The target was an SRPBCC family protein from Rhodospirillales.

Target sequence: MASRNIAFNLVVKAPRPAVFAWLGDHEKFGSLLPGRTKRIIDGTGPGGVNGAGSVRRVSFGVSYTDEKVTALIPDEYVEYTVIEGSPVKNHLGCIRLTDTADGGTEIDYRITFDPRISFLGAPTEMLVRHILGGGLAKLKQRVERAA

Starting antibody Fv, numbered sequentially along each chain: VH: EVQLVQSGAEVKKPGASVKVSCKASGYTLTDYGTYWVRQAPGQGLEWIGEIDLLEDYINFNEKFKSRATLTVDTSTSTAYLELSSLRSEDTAVYYCARKSLPTYWGQGTLVTVSS VL: DIQMTQSPSSLSASVGDRVTITCKASQNIFFLLAWFQQKPGKAPKGLIYSASSLQSGVPSRFSGSGSGTDFTLTISSLQPEDFATYYCQQTLISPLTFGQGTKVEIK

Computed backbone of the complex, before any changes:
């Protein structure tokens, strides 16, 4: 049984605040994903209601995953972990935004986890790649059009 | 113990409405969505729709969207399905289910629509 | 909507037989598939969720496999209490559609 690693690297032709307006907002980014996203606990630390300590429920079909934001630096970084509802353990999600030379944003989004059951590792990884890959493509499209 | 207990059998005329209740116990009804399924005599299972108060969300199979209403009464821990403009092809056993893994089912409510 | 197609529609088997039921989804549902057992006059009972996870209290002779679009329920040694109708359900996205059912009858 091996840890799973997922990486997304993409460039968005928009400044970091425009990109972070989506990636730092649970329900705004969630609107680009299949299913539903609801902030169920407000953050009380840095980043306000979407910041550190906030929890979002991401749900589709009969399944849900509760994700807790463990760190947020405005316009720069979000770190979160699954706390309930998924066939994973030791989950960590990290999103980092950096400037590009031409005024755009590079997104470095990395996810690691251990599957709870070894044969669910690959299917779970495929699902996460499908959902988040689609969401990031929509984010790029939306943000670049508005710029 | 998780239980969903449904109201008793109903006999209706075409054009009438029916309201089936689903009383939840062993959990807080607002913590889980509820969905509804029906099964006509000798037929398979057909998903009708769902209601989820935590996510403030209601969704229907398009087939039922114009005739079905889903509600929850949190004070009595009861979910409801109302189906209007009944036809004979609406004769079925109607089930509620907790939207969860594992799924918990009500015992079913037979609704018979006959002239 | 995602269509779920089961095969066979019915089968006859003897106690002790290995029984295999298949379910095909019209699009990729990854591992998000459940199996249910239903006896006449009773509500469906959950057997398998997430393609292969056995529900608590379900005998180990039941197993599920598959991912993507092709899924299988297996009963390794059929028992008298296993004569029932079996349904698959995709749990990826609403409407949470079911297969048409597979009736397992005594030979």
């Amino acid at each position: 049984m091996a840890s799973r690693n997922i990486a997304f690297n993409l460039v968005v032709k928009a400044p970091r605040p425009a990109v972070f307006a989506w990636l730092g907002d649970h329900e705004k980014f969630g609107s680009l994903l299949p299913g539903r996203t609801k902030r169920i606990i407000d953050g009380t630390g840095p980043g306000g209601v979407n910041g550190a300590g906030s929890v979002r429920r991401v749900s589709f079909g009969v399944s849900y995953t509760d994700e807790k934001v463990t760190a947020l630096i405005p316009d720069e970084y979000v770190e979160y972990t699954v706390i309930e509802g998924s066939p994973v353990k030791n989950h960590l999600g990290c999103i980092r935004l950096t400037d590009t030379a031409d005024g755009g944003t590079e997104i470095d989004y990395r996810i690691t986890f251990d599957p709870r059951i070894s044969f669910l590792g690959a299917p779970t990884e495929m699902l996460v790649r499908h959902i988040l890959g689609g969401g990031l493509a929509k984010l790029k499209q939306r943000v670049e059009r508005a710029a | 113990e998780v239980q969903l207990v449904q109201s008793g059998a109903e006999v209706k005329k075409p054009g009438a409405s029916v309201k089936v209740s689903c009383k939840a116990s062993g959990y807080t009804l607002t913590d889980y969505g509820t969905y509804w399924v029906r099964q006509a005599p000798g037929q398979g299972l057909e998903w009708i729709g769902e209601i989820d108060l935590l996510e403030d969300y209601i969704n229907f199979n398009e087939k039922f969207k114009s005739r079905a209403t889903l509600t929850v009464d949190t004070s009595t821990s009861t979910a409801y399905l109302e189906l209007s403009s009944l036809r004979s092809e609406d004769t079925a056993v109607y089930y509620c289910a907790r939207k969860s893994l594992p799924t918990y089912w009500g015992q079913g409510t037979l609704v018979t629509v006959s002239s | 909507d995602i269509q779920m197609t089961q095969s066979p529609s019915s089968l006859s088997a003897s106690v002790g037989d290995r029984v295999t039921i298949t379910c095909k989804a019209s699009q990729n549902i990854f591992f998000l598939l459940a199996w249910f057992q239903q006896k006449p006059g009773k509500a469906p009972k959950g057997l398998i969720y997430s393609a292969s996870s056995l529900q608590s209290g379900v005998p180990s002779r039941f197993s599920g496999s598959g991912s993507g679009t092709d899924f299988t329920l297996t009963i390794s040694s059929l028992q008298p209490e296993d004569f029932a109708t079996y349904y698959c359900q995709q749990t990826l996205i609403s409407p949470l559609t079911f297969g048409q059912g597979t009736k397992v009858e005594i030979k």

All structures and binding outcomes below were predicted by computation, and none was measured.

## Trial 1: Heavy 57

With heavy Y57->W in place, the parent was predicted to be by far the better binder. The tyrosine, in CDR-H2, had rested against target R36, whereas the mutant could not be placed reliably on the target. Both aromatic rings can pack against arginine, so the difficulty probably lay in the size or shape of tryptophan. Heavy Y57 was retained.

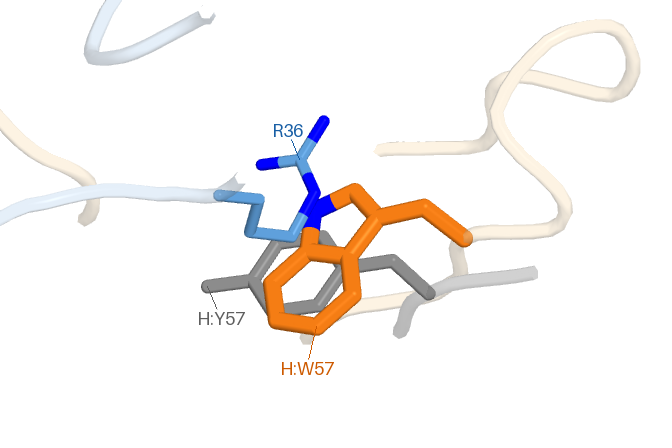
Heavy Y57->W beside target R36, with the old side chain in gray, the new one in orange and the target in blue. Only one of the repeated predictions is pictured each time, with dashes for its possible hydrogen bonds; only those that persist from model to model count as bonds in the text.

## Trial 2: Heavy 54 and 55, light 53 and 92

The combination of heavy L54->I, heavy E55->R, light S53->T and light L92->W seemed in the model to hurt binding severely. In the parent's CDR-H2, heavy L54 touched target R57, while heavy E55 formed a salt bridge with target R36 and a hydrogen bond to target S59. Light S53, in CDR-L2, grazed target I117, and light L92, in CDR-L3, met target F60 and G61.

The mutant gave no dependable complex and was discarded. An arginine facing target R36 could have caused charge repulsion, but no single mutation could be blamed.

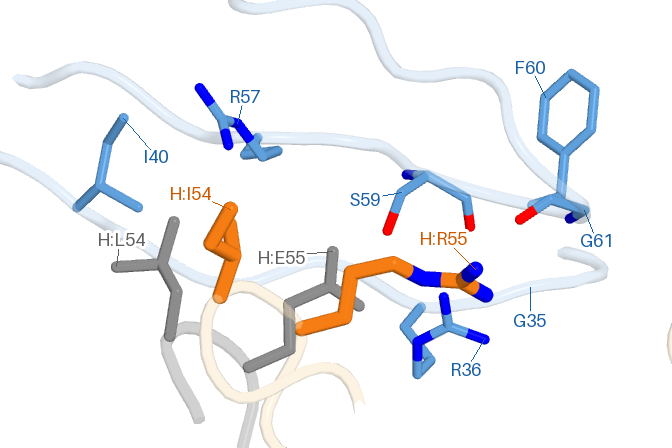
Heavy E55->R and L54->I, overlaid on the parent's pose, near target R36, I40, R57 and S59.

## Trial 3: Heavy 100, light 32, 52 and 91

Evaluated together, heavy S100->T, light L32->D, light S52->T and light T91->N hurt predicted binding. Light L32, in CDR-L1, had lain against target F60 and L127, light S52 against target F119, and light T91 against target V62, which heavy S100 only brushed.

How the mutant sat on the target was uncertain. Burying a charged aspartate among nonpolar side chains was a plausible cost, although the other mutations may have contributed. The parent was kept.

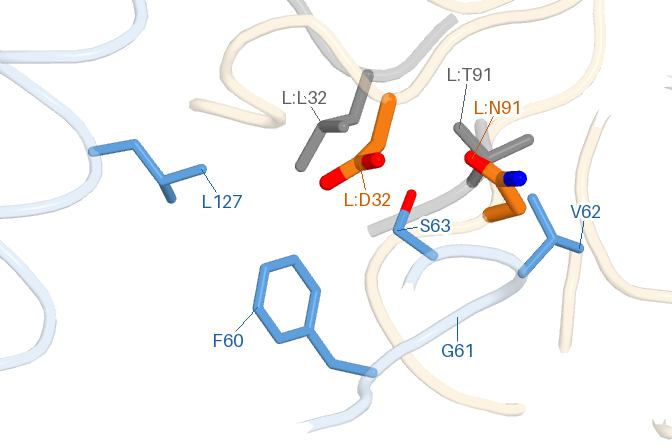
Light L32->D and T91->N, overlaid on the parent's pose, near target F60, V62 and L127.

## Trial 4: Light 92

Compared with the parent, light L92->P was predicted to reduce affinity sharply. The leucine had contacted target F60 through its side chain and formed a backbone-to-backbone hydrogen bond with target G61. No reliable arrangement emerged for the mutant. Proline lacks an amide hydrogen and restricts the backbone, so it may have disrupted this pairing of loops. It was not adopted.

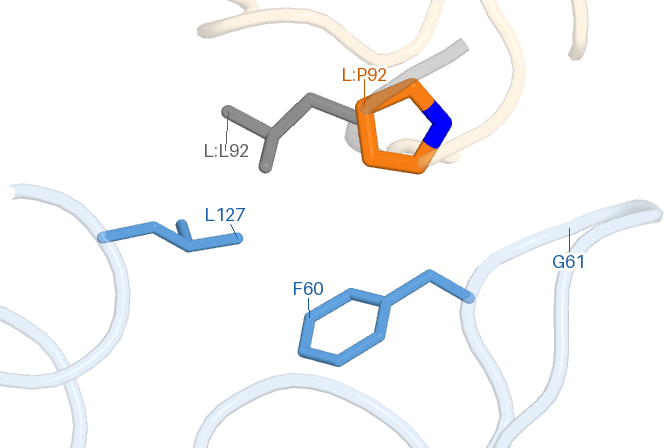
Light L92->P with target F60, G61 and L127.

## Trial 5: Light 31

Taken on its own, light F31->W appeared to disfavor modelled binding strongly. This CDR-L1 phenylalanine had nestled among target P87 and the helical target residues L120, P123, T124 and L127. The mutant's contacts could not be assigned with confidence, but such enclosed surroundings suggested too little room for a larger ring system. The phenylalanine stayed.

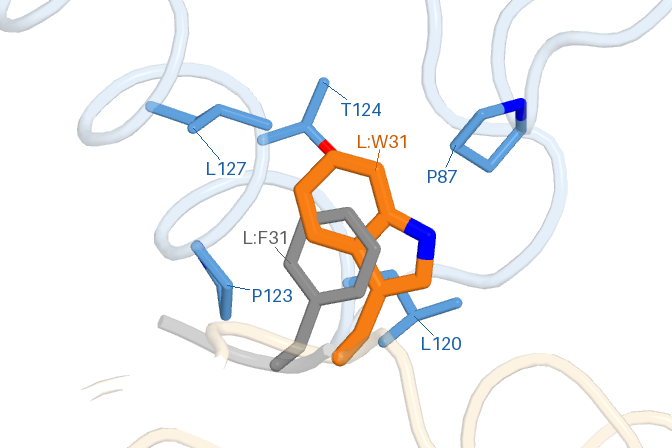
Light F31->W among target P87, L120, P123, T124 and L127.

## Trial 6: Heavy 101

The computed change in binding for heavy L101->Q was a large decrease. In CDR-H3, the leucine had made a hydrophobic contact with target V62, and the mutant found no convincing placement. Glutamine's amide needs hydrogen-bond partners that a valine side chain cannot supply, which probably made it costly to bury. The starting design remained the parent.

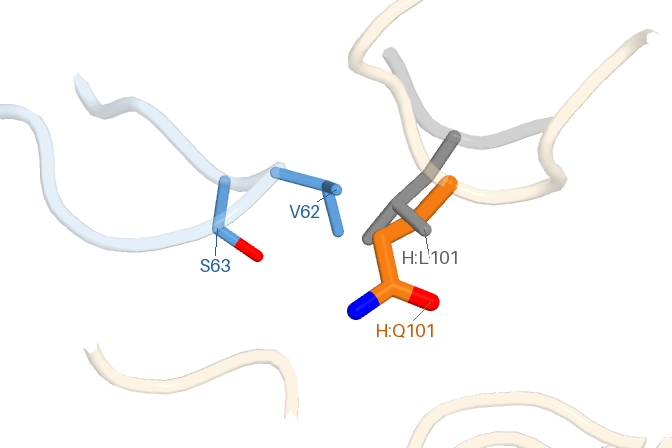
Heavy L101->Q beside target V62 and S63.

## Trial 7: Heavy 55

With heavy E55->L, the mutant was predicted to outperform the parent as a binder. The salt bridge to target R36 and the hydrogen bond to target S59 gave way to packing against target R36, R57 and S59. Elsewhere, heavy S100 gained a backbone hydrogen bond with target V62, heavy L101 reached target S63, and heavy K99 no longer lay close to the like charge of target R36.

Arginine has a nonpolar stem, and covering it may have been worth more than the salt bridge, though the changes in CDR-H3 could also have helped. This mutant became the parent.

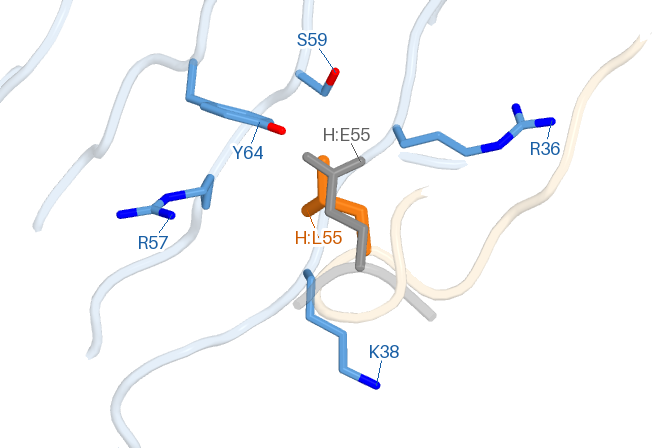
Heavy E55->L with target R36, K38, R57, S59 and Y64.

## Trial 8: Light 30

Light F30->L seemed to do considerable harm to predicted binding. The CDR-L1 ring had covered target M126, L127 and H130 on a helix, while the mutant had no well-defined position. Leucine preserved hydrophobic character, so the result suggested that this surface also called for the breadth or flatness of an aromatic ring. The mutation was dropped.

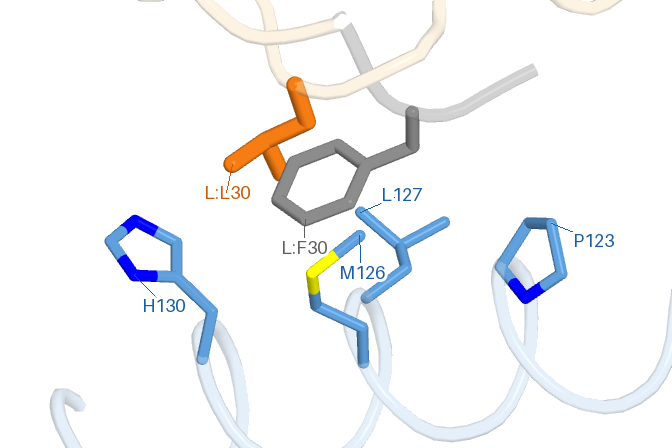
Light F30->L near target P123, M126, L127 and H130.

## Trial 9: Light 53

When evaluated alone, light S53->T helped predicted binding. Both serine and threonine made only glancing contact with target I117, and the backbone hydrogen bond between heavy S100 and target V62 was lost, so the contacts did not explain the gain. Threonine was carried forward. It had also been part of trial 2, showing that an unfavorable combination could conceal a useful mutation.

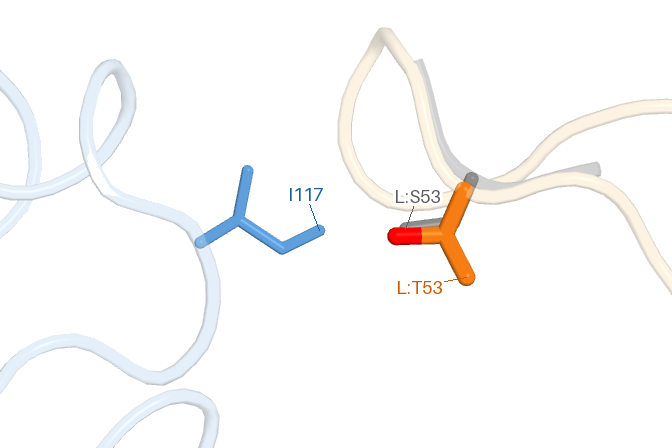
Light S53->T beside target I117.

## Trial 10: Heavy 55

Relative to the parent, heavy L55->H was predicted to lower affinity greatly. In this parent, the leucine lay against target R36, K38, S59 and Y64, but the histidine mutant yielded no trustworthy complex. A rigid, polar ring probably offered neither the nonpolar fit of leucine nor the charge pairing of the original glutamate. Heavy L55 was kept.

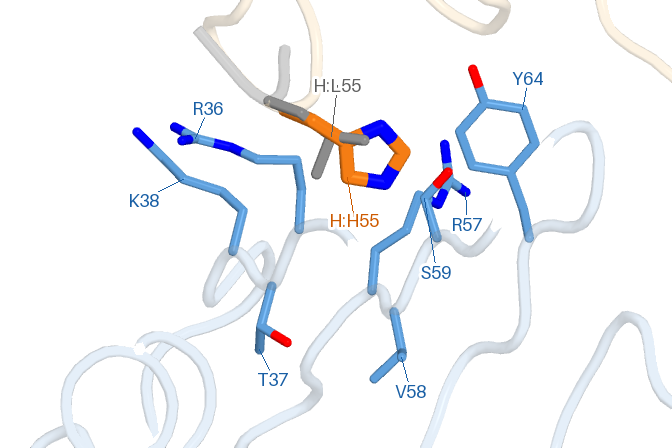
Heavy L55->H, overlaid on the parent's pose, near target R36, K38, S59 and Y64.

## Trial 11: Light 92

By itself, light L92->F appeared to favor binding in the model. The leucine in the current parent held only its backbone hydrogen bond with target G61. Phenylalanine preserved that bond and added packing against target F60 and L127, while heavy L55 regained contact with target R57. The ring apparently bridged two hydrophobic residues without disturbing the backbone, and it joined the parent.

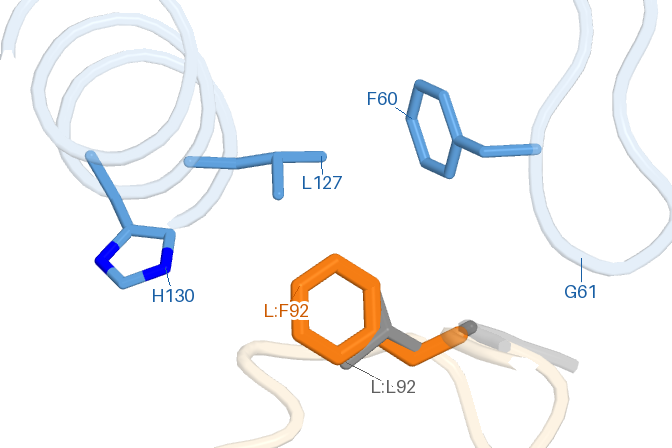
Light L92->F with target F60, G61, L127 and H130.

## Trial 12: Light 30

For light F30->G, the predicted change in binding was a steep decrease. Glycine removed the side chain that had contacted target M126, L127 and H130, and the complex could no longer be modelled confidently. As with leucine, loss of the ring was the likely cause, perhaps compounded here by a more flexible loop. The parent was unchanged.

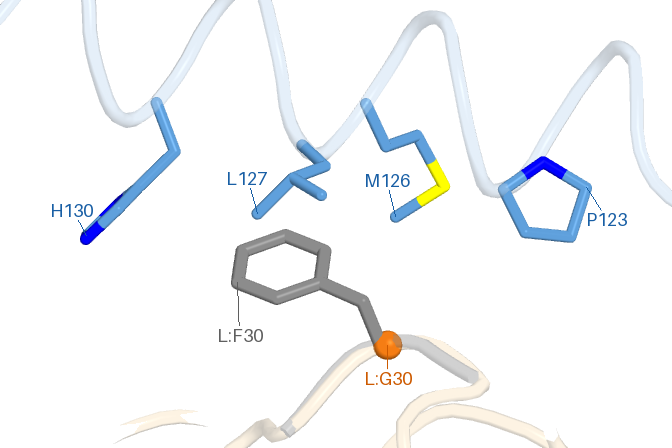
Light F30->G, overlaid on the parent's pose, near target M126, L127 and H130.

## Trial 13: Heavy 100, light 30, 52 and 94

With heavy S100->G, light F30->Y, light S52->A and light S94->T, the mutant was expected to bind better than the parent. Heavy G100 formed a backbone hydrogen bond with target V62, which the serine had only skimmed. Light Y30 kept the ring's contacts with target M126, L127 and H130, and light A52 remained against target F119. Light T94 lightly touched target G61, whereas the serine had lacked a stable contact.

Elsewhere, heavy Y32 gained packing against target Y64, heavy K99 a hydrogen bond to target S59, and heavy L101 contact with target S63. Glycine may have let CDR-H3 settle closer, but its contribution was not isolated. All four mutations were carried forward.

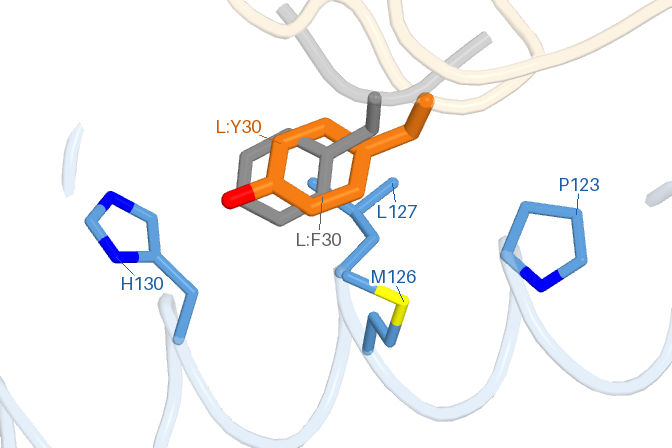
Light F30->Y near target P123, M126, L127 and H130.

## Trial 14: Light 93

Light I93->V seemed to matter little for predicted binding. Either residue at this CDR-L3 position made only marginal contact with target G61, so shortening the side chain probably left the interface much as it was. The isoleucine was retained.

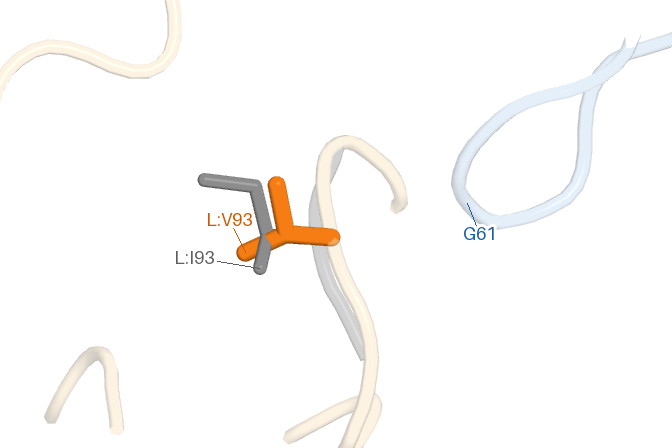
Light I93->V beside target G61.

## The design and its interface

The best design came from trial 13 and carried heavy E55->L and S100->G with light F30->Y, S52->A, S53->T, L92->F and S94->T. Its interface was modelled confidently, and it was predicted to bind far better than the starting antibody.

Final sequence: VH: EVQLVQSGAEVKKPGASVKVSCKASGYTLTDYGTYWVRQAPGQGLEWIGEIDLLLDYINFNEKFKSRATLTVDTSTSTAYLELSSLRSEDTAVYYCARKGLPTYWGQGTLVTVSS VL: DIQMTQSPSSLSASVGDRVTITCKASQNIYFLLAWFQQKPGKAPKGLIYSAATLQSGVPSRFSGSGSGTDFTLTISSLQPEDFATYYCQQTFITPLTFGQGTKVEIK

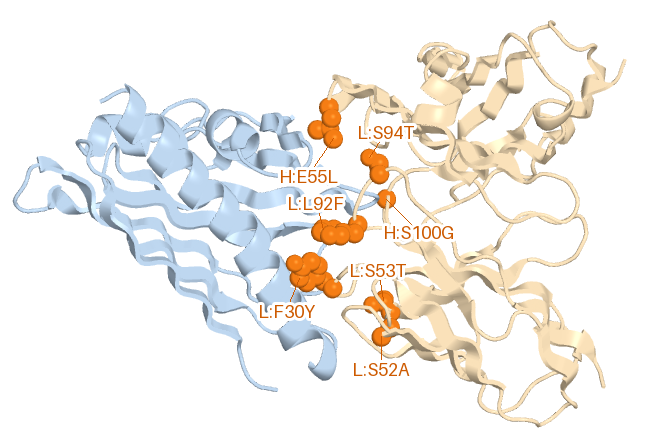
The final complex, with the target in pale blue, the binder in pale orange and side chains that differ from the start as orange spheres.

Against the target's helical surface, the predictions favored aromatic side chains: phenylalanine or tyrosine at light 30, phenylalanine at light 31, and phenylalanine at light 92 spanning target F60 and L127. Along the target loop at G61 and V62, they favored backbone hydrogen bonds from light 91, light 92 and heavy 100, with nonpolar leucine at heavy 101. Near target R36, they preferred tyrosine at heavy 57 and leucine at heavy 55, even over a salt-bridging glutamate.

The models argued against tryptophan at heavy 57 or light 31, loss of the ring at light 30, proline at light 92, histidine at heavy 55 and glutamine at heavy 101. Arginine at heavy 55 and aspartate at light 32 were also suspect, although each was tested only alongside other mutations.